# Minibinder substitutions against a MoaD/ThiS family protein

The binder covers a patch of β-strands and neighboring loops on a bacterial MoaD/ThiS family protein. Aromatic and aliphatic side chains lie across this surface, alongside polar and positively charged ones. The 70-residue minibinder meets it mainly through helices 3 and 4. All structures and binding changes described here are computational predictions rather than experimental observations.

Target sequence: MAKEVLVKYFNIIRGITSKSEERIRLNDEAVLSDLLFHLIDIYGQSFEKYIFNDKRELNSYIHLARKGQLNTVSLKQKINNDDEYYLFVAISGG

Starting binder sequence: SLEEIYQKMTTEELYDLVVRRLKERIKELEESGDDPFELEDNQEMLKIIQEDKGHPNIKRFIIGVLLMIN

The two are predicted to dock like this:
């Protein structure tokens, strides 16, 4: 059974997607990295460069969190139907 | 750096700080009317943080929000 999640975008990420939030449909075996790859397929390389470094690790200034799990998430954790994720860039502007 | 300063604070201190900073910024944005998208972002972030009040493991998230709204 496919799963559907809500992703909320803030600051620079909201600017790239042009959306405050979006529902994403993934297969029922999807893990959190599959969500990110799906978003890269939609939004392209400009989105990818903010998310991943050259080693395919999350950039240190990227914050990805789940409603009810505001501490660090694992990219290998399974997604659950009706999960809500928050995605934003945390860089000090000075 | 600002991040280094925040890292030295307790989670409780950071929680109080981020809630105050978000409320202050929301008030400024409401009064100016200049940036409705930033206002929406701050309102939503305040809601998220207050729903998870007192969770001891949210320090990294709170620091991220403080840097976002800087």
């Amino acid at each position: 059974m496919a799963k559907e999640v809500l992703v909320k975008y803030f600051n620079i990420i909201r600017g790239i997607t042009s959306k405050s939030e979006e529902r994403i449909r993934l297969n029922d075996e999807a893990v959190l990295s599959d969500l990110l790859f799906h978003l890269i397929d939609i939004y392209g390389q400009s989105f990818e460069k903010y998310i991943f470094n050259d080693k395919r690790e999350l950039n240190s200034y990227i914050h990805l969190a789940r409603k009810g799990q505001l501490n660090t998430v694992s990219l290998k954790q399974k997604i659950n139907n009706d999960d809500e994720y928050y995605l934003f860039v945390a860089i000090s502007g000075g | 750096s600002l991040e280094e300063i925040y890292q030295k604070m307790t989670t409780e201190e950071l929680y109080d700080l981020v809630v105050r900073r978000l409320k202050e910024r929301i008030k400024e944005l409401e009064e100016s009317g200049d940036d409705p998208f930033e206002l929406e972002d701050n309102q939503e972030m305040l809601k998220i943080i207050q729903e998870d009040k007192g969770h001891p493991n949210i320090k990294r998230f709170i620091i991220g929000v403080l840097l976002m709204i800087n």

Each candidate is made from, and compared with, the parent sequence, meaning the best design up to that point. Substitutions are always in the binder.

## 1. Candidate E13Q, F37D, K59S, G64A

This set of substitutions counts as a predicted winner for binding the target. In helix 3, D37 keeps the contact and backbone hydrogen bond that F37 makes with target R14, and its carboxylate adds a salt bridge. In helix 4, G64 only grazes target H63, F88 and A90, whereas the A64 methyl rests against H63 and F88. Positions 13 and 59 have no lasting target contact before or after. Elsewhere, binder R60 loses its contact with target H63, and binder L67 with target A90.

The added charge pairing and snugger fit are plausible sources of the gain, but no substitution is isolated. All four carry forward.

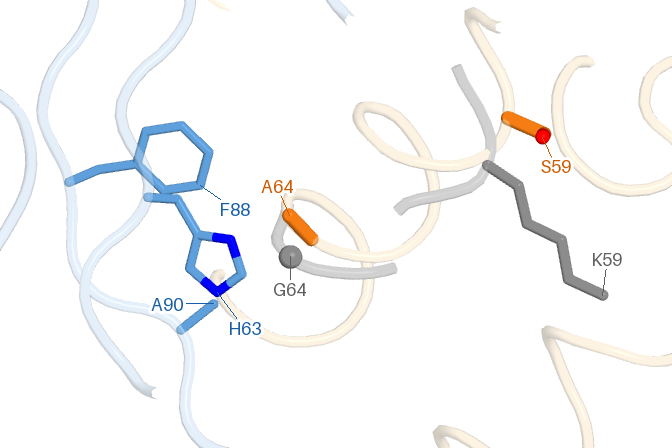
G64A and K59S with target H63, F88 and A90, showing old side chains in gray, new ones in orange and target residues in blue. In every panel, a dashed line is a polar contact in that particular model; the text counts only contacts that most of the models share.

## 2. Candidate L2F, E44D, I48Y, M68Q

The modelled interface is far worse than that of the parent sequence, and the binder cannot be placed reliably. In the parent, binder E44 lies against target K8 and F10 and forms a salt bridge with K8, I48 touches target L70 and Y86, and M68 touches target N11 and F88. Binder L2 makes a backbone hydrogen bond with target G93. A shorter acid at 44, a bulkier ring at 48 or a polar amide at 68 could each disturb the fit.

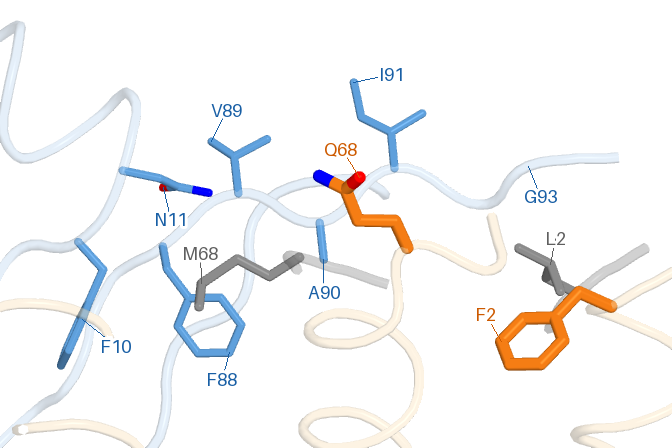
M68Q and L2F laid onto the parent pose, near target F10, N11, F88 and G93.

## 3. Candidate S1V, D41E, E44A, E51A

The predicted effect is much weaker binding, with no dependable docked arrangement. In the parent, binder D41 touches target F10, hydrogen-bonds to the N11 backbone and pairs with R14. Glutamate's extra carbon may misalign this network, while E44A removes the charge facing target K8. Binder S1 and E51 have less to lose, touching target G94 and brushing K67, respectively.

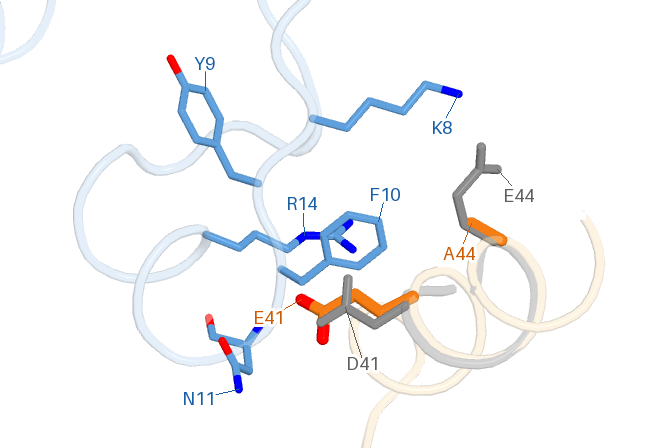
D41E and E44A laid onto the parent pose, near target K8, F10, N11 and R14.

## 4. Candidate H55N

H55N is a predicted winner for binding. In the loop between helices 3 and 4, binder H55 hydrogen-bonds to the backbone of target G68 and touches G68 and Q69. N55 makes no persistent target contact, so the contacts do not explain the gain. Asparagine often suits turns and may simply fit this loop better. H55N joins the parent sequence.

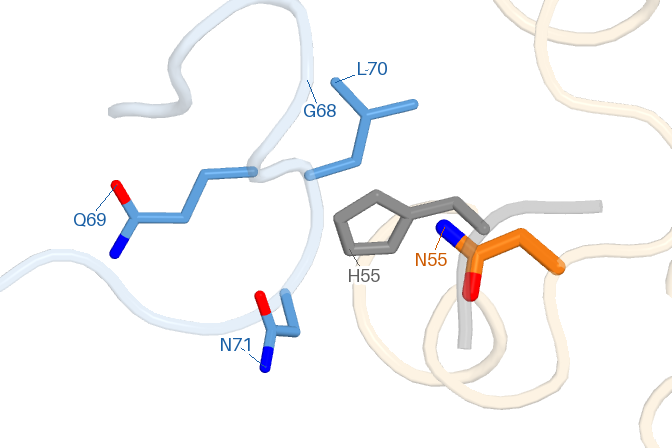
H55N beside target G68, Q69, L70 and N71.

## 5. Candidate E3K

The computed interface with E3K is about as good as the parent's. In helix 1, binder E3 only skims target S92, while K3 makes fuller contact with it. The charge reversal probably matters little because this neighbor is uncharged. The parent sequence stays unchanged.

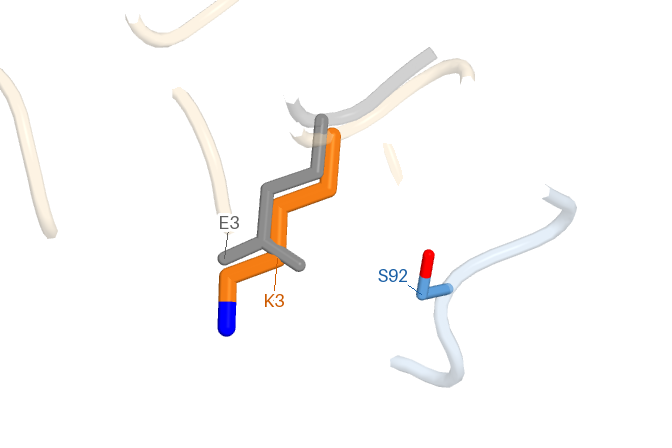
E3K beside target S92.

## 6. Candidate M68F

M68F is expected to weaken binding sharply, and it yields no trustworthy placement on the target. Binder M68, near the end of helix 4, fits against target N11 and F88. Phenylalanine is also hydrophobic, but its broad, rigid ring probably cannot follow a space that suits methionine's slim, flexible chain.

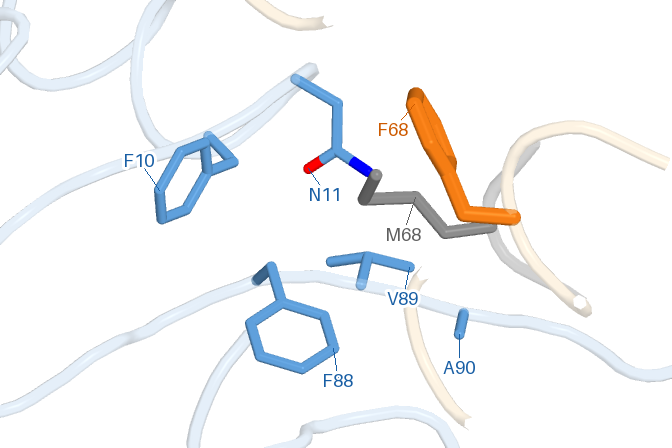
M68F near target F10, N11, F88, V89 and A90.

## 7. Candidate D52Q

D52Q is a predicted loser for binding, by a wide margin. Both D52 and Q52 touch target L70 from helix 3. Elsewhere, binder R60 gains contact with target N71, and binder E44 no longer nestles against target K8. These small changes do not account for so large a drop, though aspartate's charge or short length may matter.

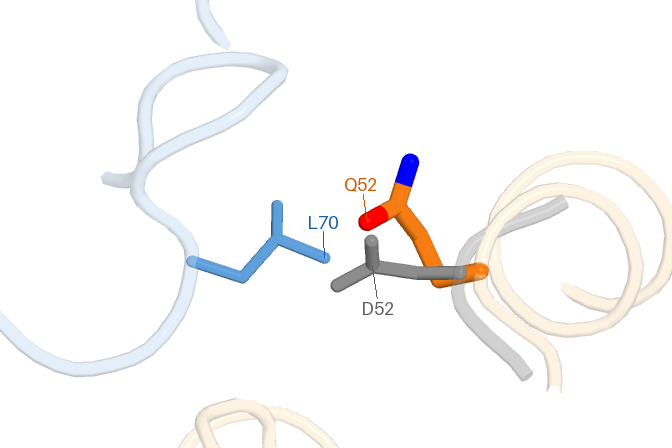
D52Q beside target L70.

## 8. Candidate A64I

The modelled interface with A64I is far poorer than the parent's. Binder A64 sits against target H63 and F88, but I64 has no stable target contact and the binder shifts. Binder M45 loses target F88, while I48 and I58 both lose target L70. The branched side chain probably does not fit where the methyl does, displacing hydrophobic contacts on both helices.

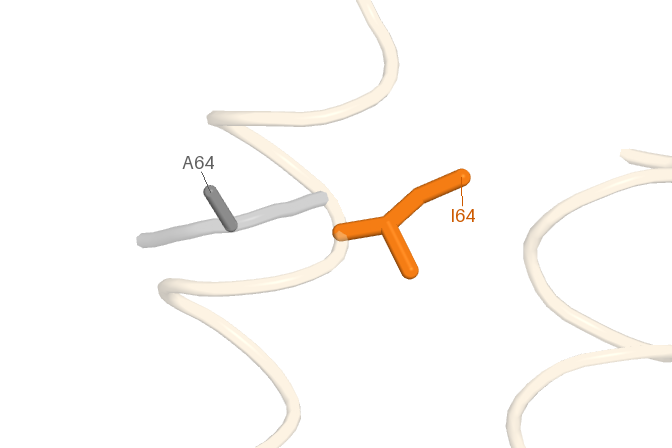
A64I with the parent binder laid onto the new pose, where no target residue is close enough to draw.

## 9. Candidate D41E, E44S, A64Q, L67Y

The predicted result is much weaker binding and an uncertain binder position. D41E lengthens the acid facing target N11 and R14, and E44S removes the salt bridge partner of target K8. A64Q puts a long polar chain against target H63 and F88, while L67Y places a ring by target S92. The effects cannot be separated in this candidate.

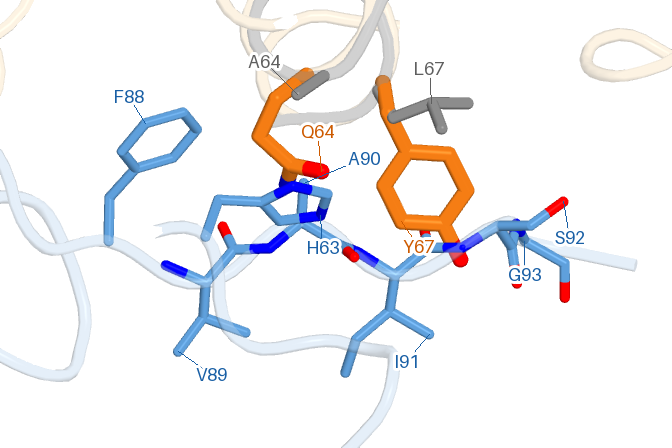
A64Q and L67Y laid onto the parent pose, near target H63, F88, A90 and S92.

## 10. Candidate E3S, D37S, E44Q, I58L

This combination is a heavy loser in the binding predictions, with no reliable complex. D37S and E44Q remove the charges that pair with target R14 and K8, which may be the main cost. I58L also reshapes a side chain that touches target L70, and E3S alters a marginal contact with target S92.

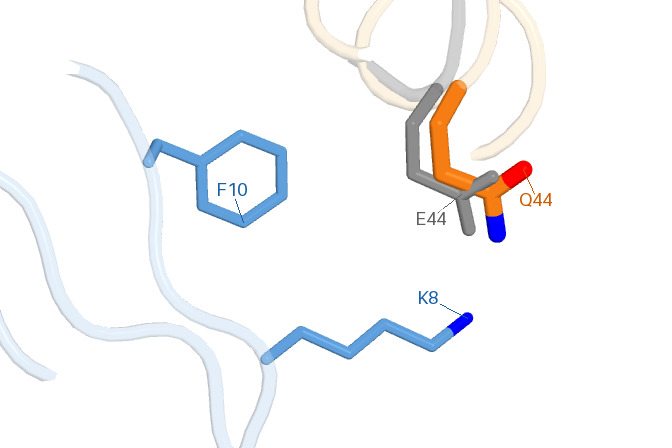
E44Q laid onto the parent pose, near target K8 and F10.

## 11. Candidate E44F, M45Y, A64I, V65W

The computed interface falls far below the parent's, and its geometry is unresolved. Binder M45 normally lies across target F10 and F88, while V65 only brushes F88. The new aromatic rings may crowd this area, and E44F gives up the charge pair with target K8. A64I is already very damaging alone, so little can be concluded about the other substitutions.

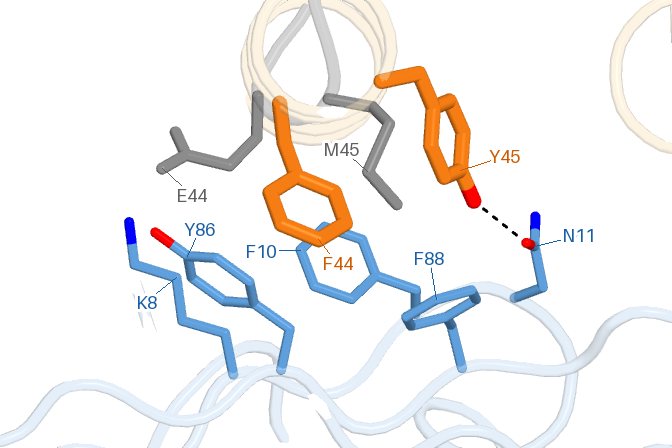
E44F and M45Y near target K8, F10, Y86 and F88.

## 12. Candidate I48L, R60Y, A64H, L67I

Binding is predicted to become much weaker. Binder L48 keeps target Y86 but loses L70. Binder H64 adds target A90 to H63 and F88, and I67 adds target A90 and I91 to S92. Binder Y60 grazes target H63 as well as the T72 that R60 grazes, and N57 gains target N71. A broader set of contacts is evidently not enough. The lost L70 contact or strain from the larger residue at 64 may outweigh it.

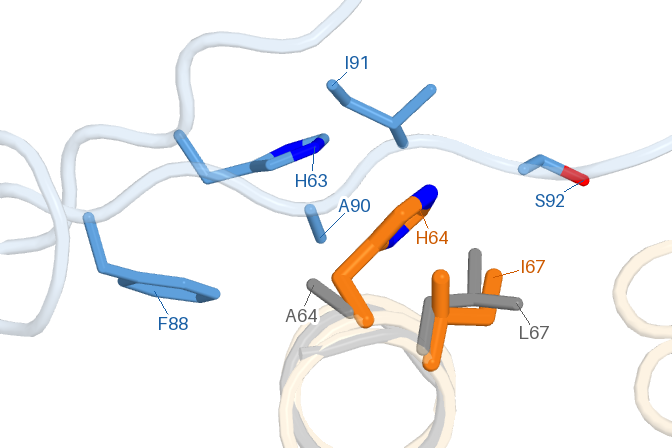
A64H and L67I beside target H63, F88, A90, I91 and S92.

## 13. Candidate L67V

L67V is predicted to be neutral for binding. In helix 4, binder L67 touches target S92, and V67 reaches A90 and I91 as well. These are the contacts I67 makes in candidate 12, which suggests that the loss there comes from other positions. The parent keeps L67.

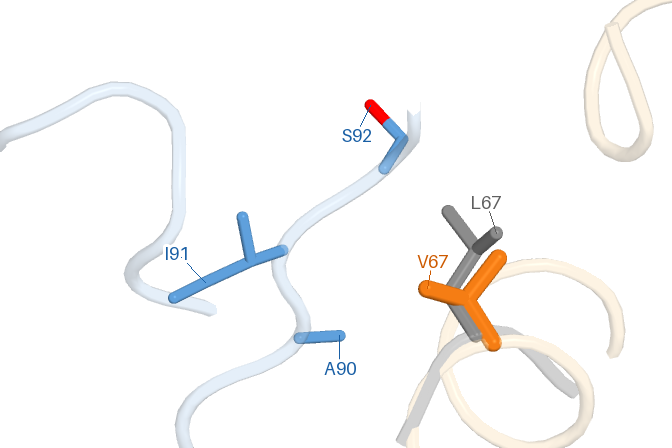
L67V beside target A90, I91 and S92.

## 14. Candidate E3R, D37L, F61Y, M68I

The modelled interface is much worse than the parent's, with no credible docking. Binder F61 normally rests on target A65, L70 and F88, a largely nonpolar site that may not suit a tyrosine hydroxyl. D37L removes a salt bridge to target R14, and M68I introduces branching beside target N11 and F88. E3R seems a less likely cause, given that lysine is tolerated there.

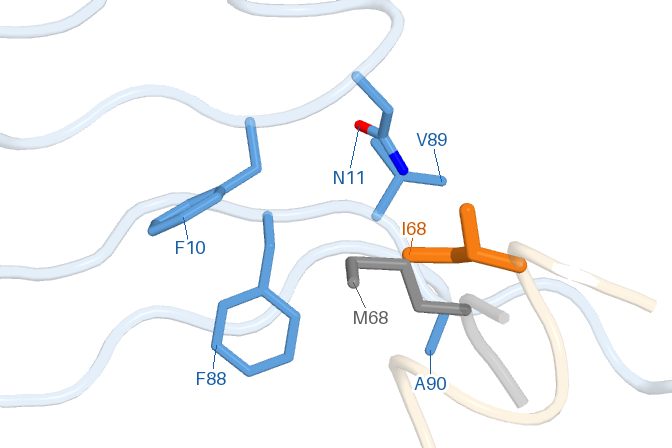
M68I near target F10, N11, F88, V89 and A90.

## 15. Candidate D37N, E44A, M45S, D52E

The expected effect is a large loss of binding, and no convincing complex emerges. D37N and E44A remove the charges facing target R14 and K8, while M45S strips hydrophobic cover from target F10 and F88. D52E keeps its charge but lengthens the side chain beside target L70. Any of these could contribute.

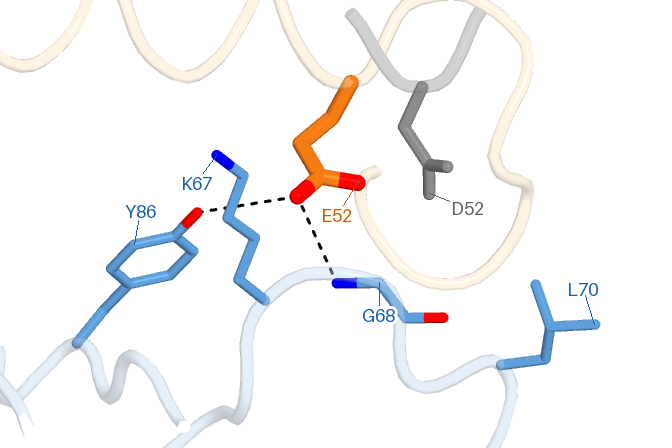
D52E near target K67, G68, L70 and Y86.

## 16. Candidate E40W, D41S, F61M, M68Y

This set is a predicted loser for binding by a large margin, and the binder's placement is unreliable. E40W and D41S both remove salt bridge partners of target R14. F61M takes the ring away from target A65, L70 and F88. M68Y adds one beside target N11 and F88, where phenylalanine alone already fares badly.

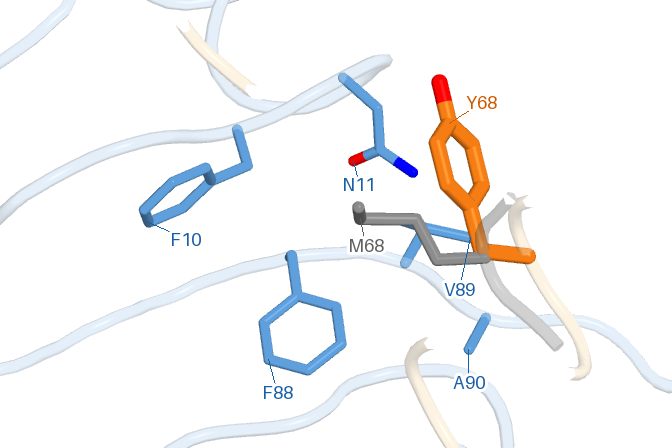
M68Y laid onto the parent pose, near target F10, N11, F88 and A90.

## 17. Candidate D41N

The computed interface with D41N is far worse than the parent's. Binder N41 still touches target F10 but loses both the hydrogen bond to the N11 backbone and the salt bridge with R14. Binder D37 also loses its backbone hydrogen bond to target R14, although I48 gains contact with target F10. Asparagine is nearly the same size as aspartate, so the carboxylate itself appears to hold this network together.

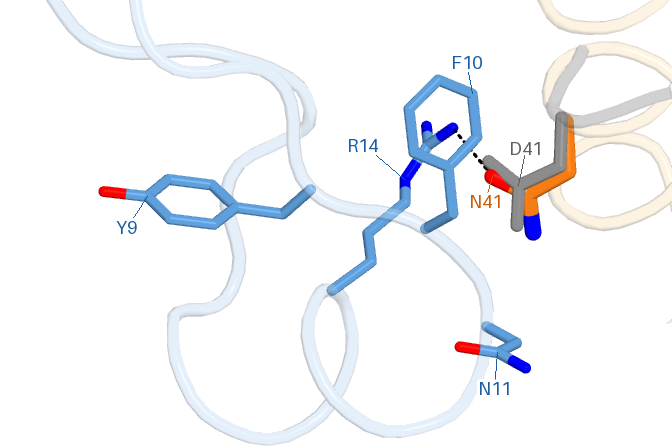
D41N beside target Y9, F10, N11 and R14.

## 18. Candidate L67Y

L67Y is predicted to make binding neither stronger nor weaker. Binder Y67 keeps the leucine's contact with target S92 and adds I91. This edge position seems to have room for varied side chains, which points to the other substitutions as the cause of candidate 9's loss. L67Y is not carried forward.

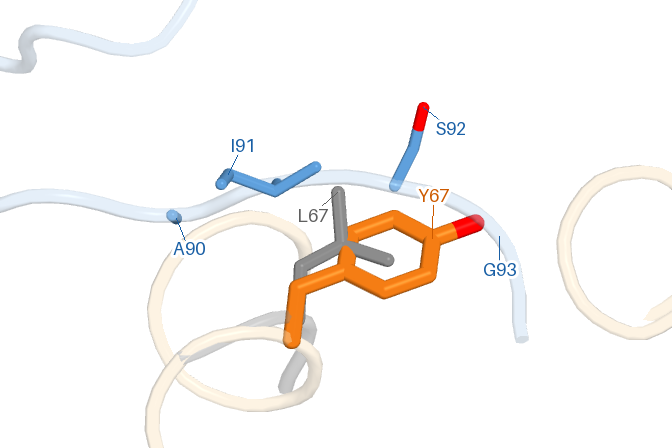
L67Y beside target A90, I91, S92 and G93.

## The resulting design

Candidate 4 is the best overall, carrying E13Q, F37D, H55N, K59S and G64A. It is predicted to bind better than the starting design, and its interface is modelled with confidence.

Final binder sequence: SLEEIYQKMTTEQLYDLVVRRLKERIKELEESGDDPDELEDNQEMLKIIQEDKGNPNISRFIIAVLLMIN

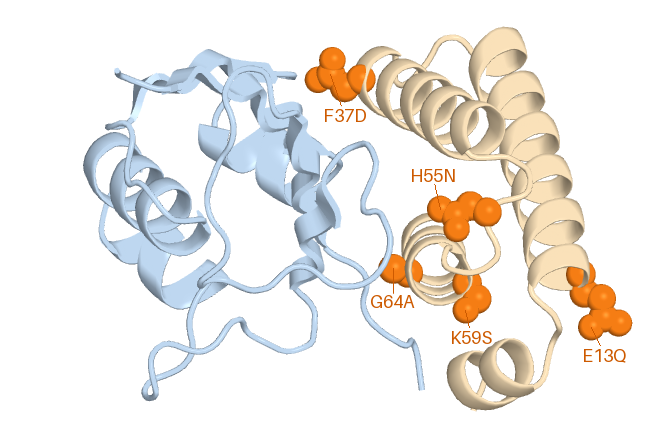
The final complex, with the target in pale blue, the binder in pale orange and side chains that differ from the start as orange spheres.

## What the predictions favor for this target

The predictions favor acidic side chains along binder helix 3. D37, E40 and D41 pair with target R14, and E44 pairs with target K8. The evidence is clearest for D41, where even asparagine is costly. The other acids are only tested in combinations. Aspartate is also preferred over glutamine at binder position 52, for reasons that remain unclear.

Beside these charges, the predictions favor closely fitted hydrophobic residues. Binder M45, I48, I58 and F61 together cover target F10, A65, L70, Y86 and F88. A small alanine suits position 64, against target H63 and F88, and a flexible methionine suits position 68, against target N11 and F88. Binder positions 3 and 67 tolerate change without a gain, and loop position 55 does better with asparagine than histidine despite losing contact.

The changes to avoid are neutralizing the acids, enlarging position 64 and placing an aromatic ring at 68. Extra contacts at the rim are not enough to improve predicted binding.